# Fitting a nanobody to a partly oily, partly acidic site

Oily side chains gain from being buried, while charged ones resist losing their water unless a partner replaces it. This site presents both, with hydrophobic helical surface near a run of aspartates. It belongs to a DUF1232 domain-containing protein from unclassified Deltaproteobacteria, and the sequence shown may be a single domain.

Target: MSESIVPHISPMTRFVFQHHFERGERPRSELLAGLERWRRQLAEVKRTREFFDAQLAERLLRAAGCLLEELGRANLSAHQRDAISAAILYLVDDDDGEPDFESLIGLDDDAEVMQAVARFVGLDEVAGFFD

Starting nanobody: QVQLQESGGGLVQAGGSLRLSCAASGNLSRFDYAGWYRQAPGKEREFVASISGSGNTLYADSVKGRFTISRDNAKNTVYLQMNSLKPEDTAVYYCAVGYTITKNFGKNLDYWGQGTQVTVSS

All structures and binding outcomes here are computed predictions, not experimental measurements. Numbering is sequential along each chain, not by an antibody scheme. A script chooses mutations in the binder, mostly in its recognition loops (CDRs), and each candidate is compared with the parent sequence, the best design so far.

## L58->A, T100->Y, N104->M

What follows from trimming a CDR2 leucine and enlarging two CDR3 residues? The candidate is inferior by the score. In the parent, L58 rests against target P11, M12 and F15, T100 grazes target D95, and N104 hydrogen-bonds to target D94. Alanine offers less oily surface and methionine is a poor hydrogen-bond partner, but the new pose is too uncertain to confirm either explanation.

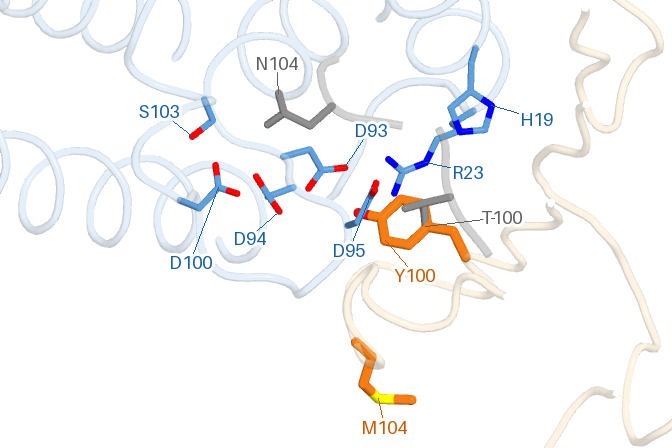
N104->M and T100->Y overlaid on the parent's pose near target D93, D94 and D95, with old side chains gray, new ones orange and target residues blue. Throughout, dashed lines are the polar contacts of just the one model drawn; the text follows the consensus of the predictions, so the two can differ.

## L58->Y, N108->S

Suppose position 58 becomes aromatic while CDR3's N108 shortens? This is predicted to be very damaging, with no reliable placement of the binder. Tyrosine may fit poorly in leucine's niche, and serine may fall short of target D95, which N108 touches.

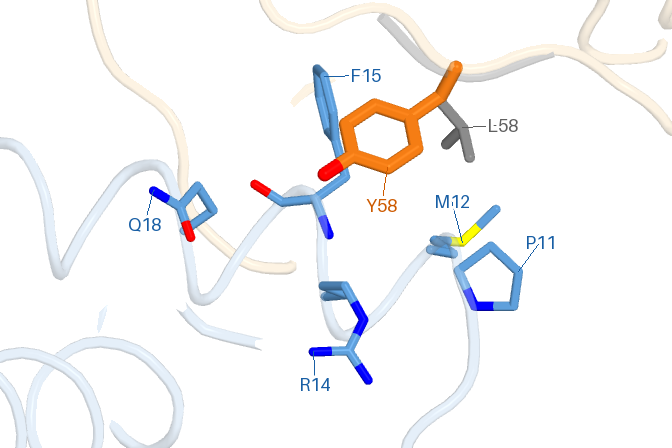
L58->Y overlaid on the parent's pose beside target P11, M12 and F15.

## D32->E, T57->S, K103->V

How do conservative swaps in CDR1 and CDR2 fare alongside an uncharged position 103 in CDR3? They are far inferior by the score, and the pose is unresolved. Binder D32 originally hydrogen-bonds to target H19, while T57 only brushes target F15. Binder K103 lies against target Y90, hydrogen-bonds to the backbone of target L91 and S103, and forms a salt bridge with target D110. Valine cannot make those polar links, a plausible cause.

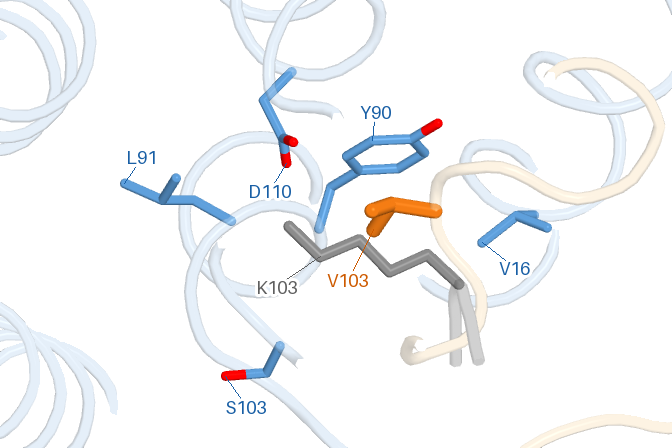
K103->V with target Y90, L91, S103 and D110.

## Y33->S, I51->L, N104->S

What about serines in CDR1 and CDR3, plus a leucine in CDR2? The combination is predicted to be severely damaging. Binder Y33 leans on target F15, which I51 just skims. Serine removes that ring at 33 and may not reach target D94 from 104, though no dependable pose shows this.

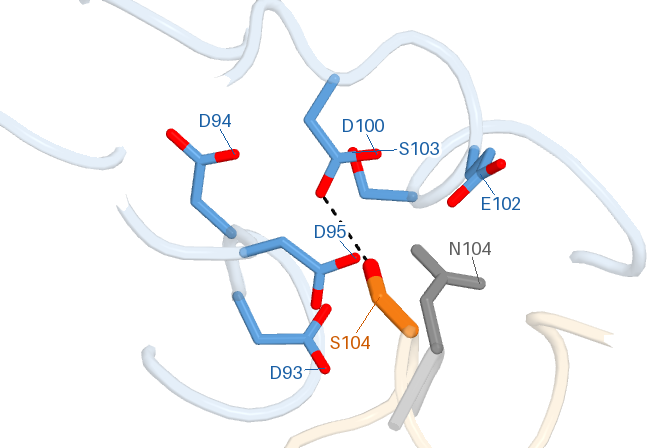
N104->S near target D93, D94 and D95.

## Y33->S, I101->V, F105->V

What if serine at 33 accompanies two valines in CDR3? By the score, this candidate is greatly inferior. In the parent, I101 covers target F15, V16 and H19, and F105 covers target M12, F15 and V16. The new arrangement is uncertain, but three smaller side chains probably leave this patch underfilled.

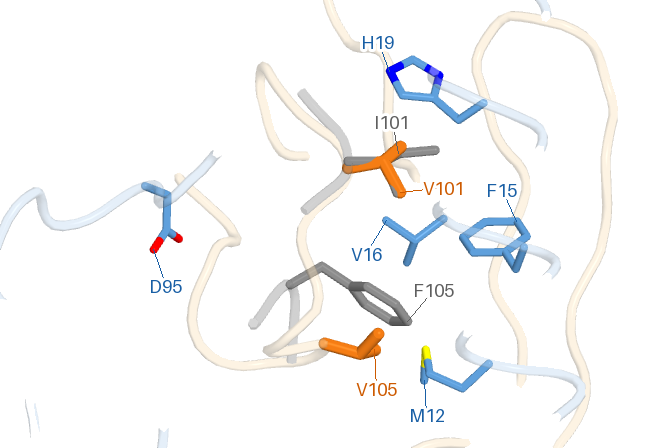
I101->V and F105->V with target M12, F15, V16 and H19.

## F105->L, L109->Y

How does CDR3 respond when a ring leaves one position and appears at another? The predicted damage is large, and the binder finds no trustworthy pose. Leucine stays oily but lacks the broad face that F105 offers the target helix. L109 has no lasting target contact, so any effect there may be indirect.

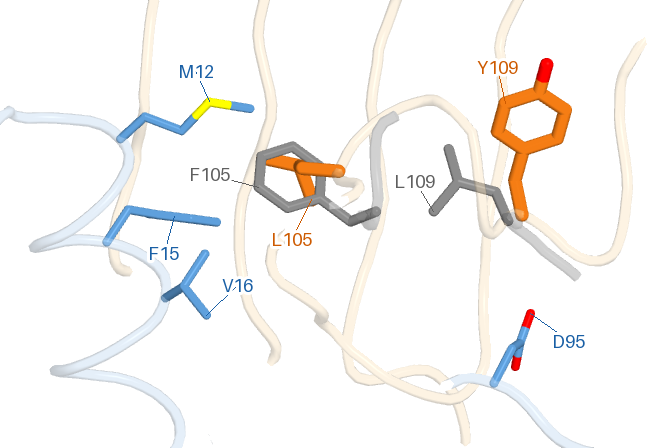
F105->L and L109->Y with target M12, F15, V16 and D95.

## Y33->W, S54->N, T102->I

What does a larger residue in each CDR do? The result is much inferior by the score, with its geometry in doubt. Binder S54 originally hydrogen-bonds to target E22, while T102 nestles against target D93 and D94 and hydrogen-bonds to D95. Isoleucine brings no hydroxyl to those acids, and tryptophan or asparagine may disturb the fit elsewhere.

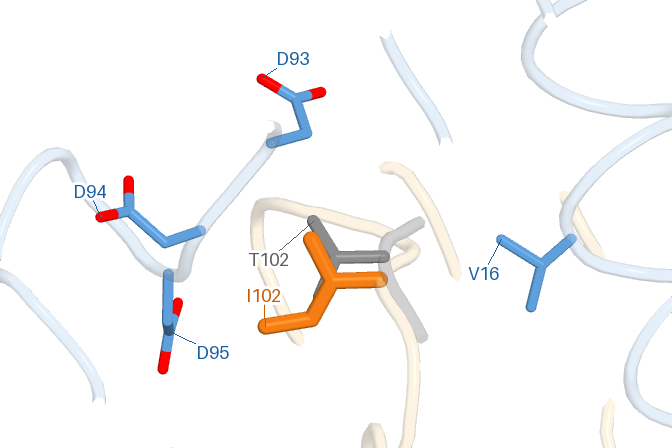
T102->I beside target D93, D94 and D95.

## T102->Y, N108->T

And if both new CDR3 residues carry hydroxyls? This pair is predicted to be strongly damaging. Tyrosine holds its hydroxyl much farther out than T102 does, and threonine changes the shape facing target D95 at 108. Poor fit is a reasonable guess, since no pose is credible.

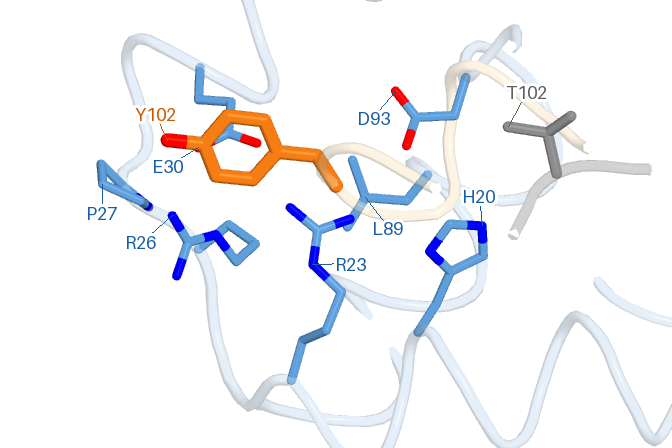
T102->Y overlaid on the parent's pose near target H20, R23 and D93.

## S52->F, T102->R, N104->S

What comes of arginine and serine in CDR3 with phenylalanine in CDR2? The score rates the candidate far inferior, and its placement is unreliable. Arginine should complement aspartates, but like isoleucine and tyrosine it is larger than T102. Phenylalanine may also crowd target F15, which little S52 already touches, while serine replaces the amide that bonds to target D94.

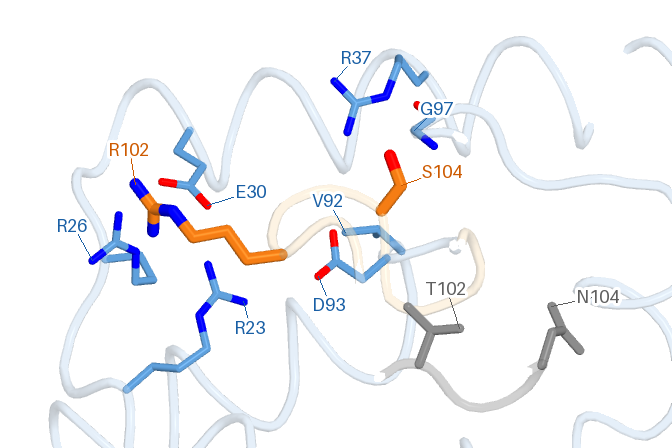
T102->R and N104->S overlaid on the parent's pose near target R23, E30 and D93.

## S54->K, L58->V, K107->Y

How does the binder take gaining a CDR2 lysine, losing a CDR3 lysine and shortening L58? These mutations are predicted to be highly damaging, leaving no clear pose. Tyrosine cannot keep binder K107's salt bridge to target E102, and valine has less reach than leucine. Lysine at 54 could pair with target E22 but may be too long.

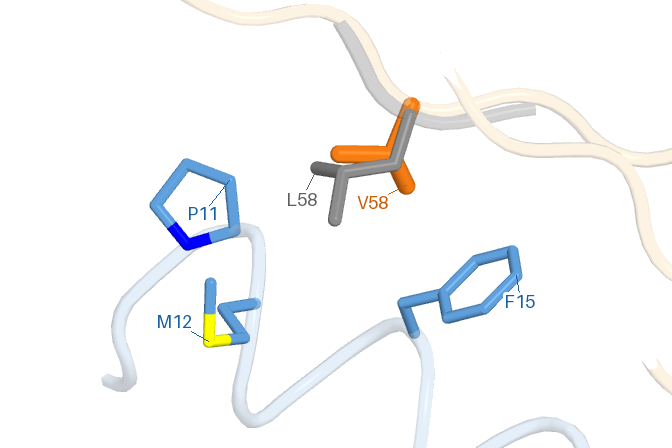
L58->V overlaid on the parent's pose beside target P11, M12 and F15.

## L28->I, G106->R

What happens with isoleucine in CDR1 and arginine for a CDR3 glycine? The candidate is superior by the score and becomes the parent sequence. Neither original residue holds a steady target contact, nor does I28, while R106 lightly meets target M12. Binder K103 trades its backbone hydrogen bond with target L91 for one with Y90, and T102 loses touch with target D93. Replacing flexible glycine might steady the loop, but the contacts do not clearly explain the gain.

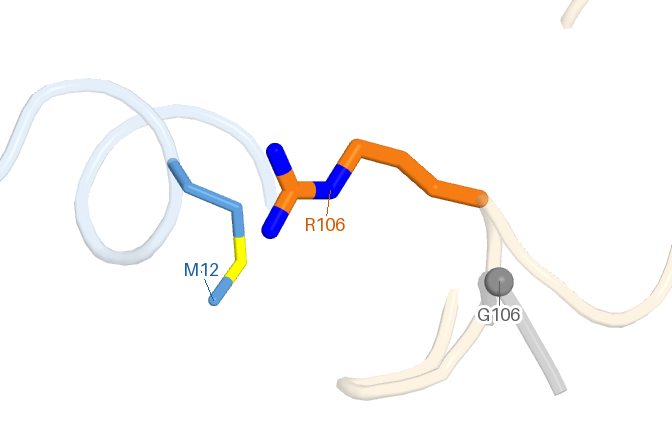
G106->R beside target M12.

## S54->Y, L58->K, I101->M

What of tyrosine and lysine in CDR2, with methionine in CDR3? Heavy damage is predicted against the new parent. Lysine brings charge to leucine's oily niche, tyrosine may overshoot target E22, and methionine lacks I101's branched shape. With the pose undetermined, these remain inferences.

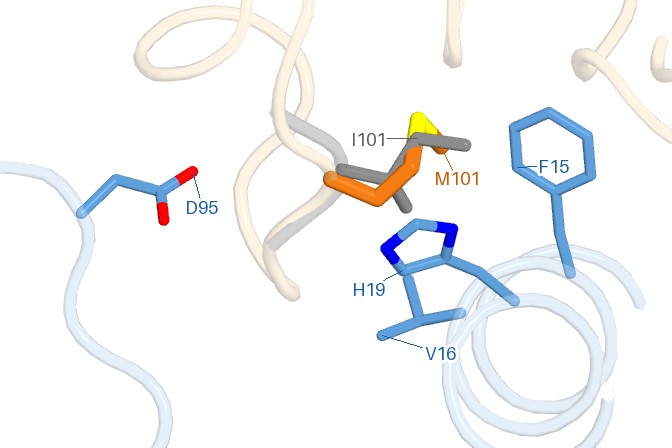
I101->M with target F15, V16 and H19.

## S52->P, L58->G

How does CDR2 handle a proline and a glycine together? This candidate is far inferior by the score and cannot be placed with confidence. Glycine removes the side chain covering target P11, M12 and F15, and proline may distort the backbone where S52 meets target F15.

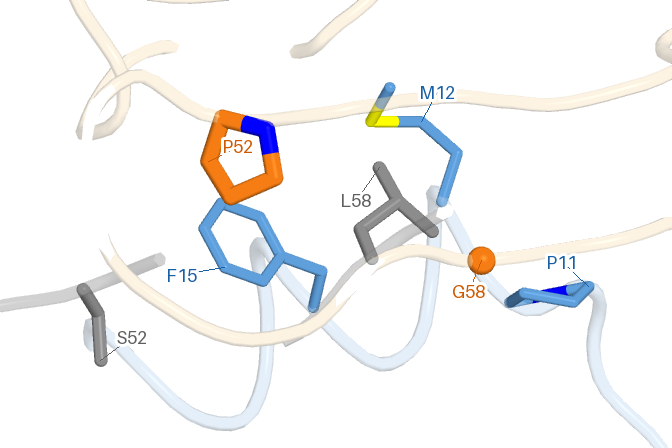
L58->G and S52->P with target P11, M12 and F15.

## S50->N, L58->M

What if CDR2 takes an amide and a flexible hydrophobic chain? The candidate is inferior by the score. Yet M58 keeps leucine's partners, and N50 presses on target F15, which serine only grazes. Binder K103 shifts its backbone bond from target Y90 back to L91 and lies closer against target D110, while K107 gains a salt bridge to target D100. These contacts do not account for the decline.

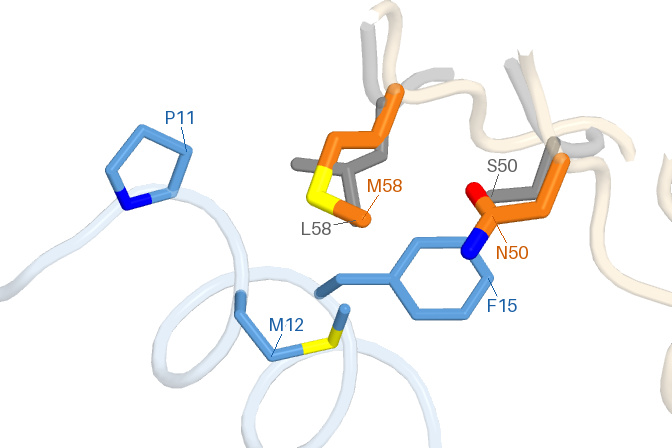
L58->M and S50->N with target P11, M12 and F15.

## D32->H, S50->K

What results from histidine in CDR1 and lysine in CDR2? The pair is predicted to be very damaging, with no convincing pose. Histidine replaces the short carboxylate bonded to target H19, and lysine puts a long, charged chain near target F15. Either could be responsible.

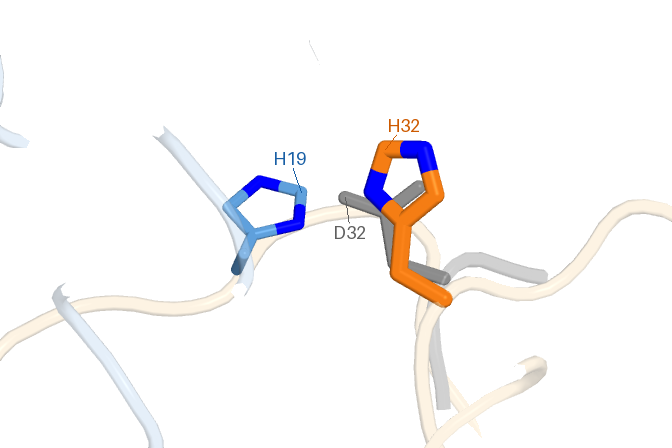
D32->H beside target H19.

## T100->H, K107->E, L109->P

How do a histidine, a charge reversal and a proline play out in CDR3? They are predicted to be advantageous, and all three enter the parent sequence. None of these positions steadily touches the target before or after, as K107 no longer holds its original salt bridge. Binder K103 and N108 lose hydrogen bonds to target Y90 and D95 respectively, and F105 leaves target M12. The contacts cannot explain the gain, though proline may favor a useful loop shape.

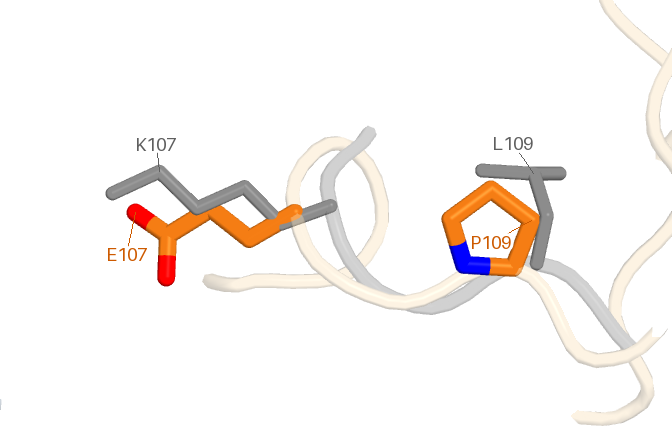
K107->E and L109->P, with no target residue near enough to draw.

## L58->E, F105->W

What does an acid in CDR2 do alongside a larger ring in CDR3? By the score, the candidate is far inferior. E58 keeps target P11 and F15 but loses M12, while W105 gains target M12 and loses V16. Binder Y33 and S50 settle against target F15, and N56 moves from it to target Q18. A carboxylate against oily surface is probably costly, although tryptophan may contribute.

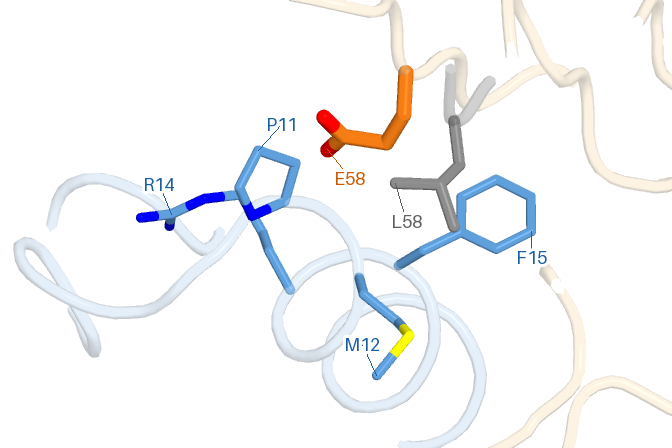
L58->E with target P11, M12, R14 and F15.

## What this target asks of a binder

The best design carries L28->I, T100->H, G106->R, K107->E and L109->P. It is far superior to the start by the score, with a confidently modelled interface.

Final nanobody: QVQLQESGGGLVQAGGSLRLSCAASGNISRFDYAGWYRQAPGKEREFVASISGSGNTLYADSVKGRFTISRDNAKNTVYLQMNSLKPEDTAVYYCAVGYHITKNFRENPDYWGQGTQVTVSS

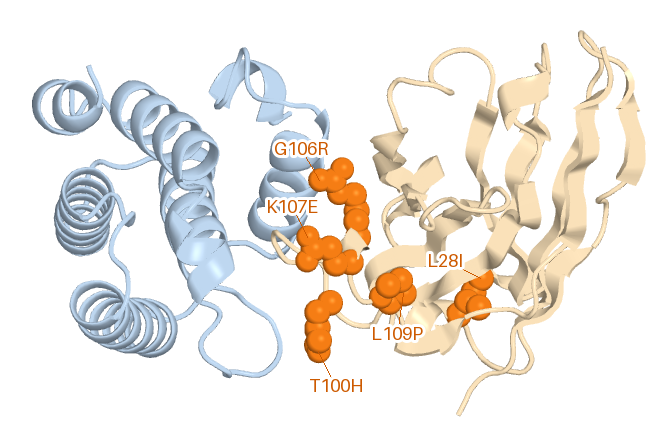
The final complex, with the target pale blue, the binder pale orange and side chains changed from the start as orange spheres.

The predictions favor closely fitted hydrophobic cover for the target helix: binder L58 on P11, M12 and F15, I101 on F15, V16 and H19, and F105 on F15 and V16. Small S52 also meets target F15, and R106 now rests on target M12.

Around that patch, they favor short polar residues, with binder D32 bonding to target H19, S54 and N56 bonding to target E22, and compact T102 against target D93 and D94. Binder K103 supplies a long cationic chain that lies along target Y90 and pairs with target D110.

The predictions argue against shrinking or enlarging the hydrophobic anchors, putting charge at 58, adding bulk at 52, 54 or 102, or removing the charge at 103. Both gains come from positions with little or no target contact in their parent. Because every candidate combines mutations, no single change can take the credit or blame.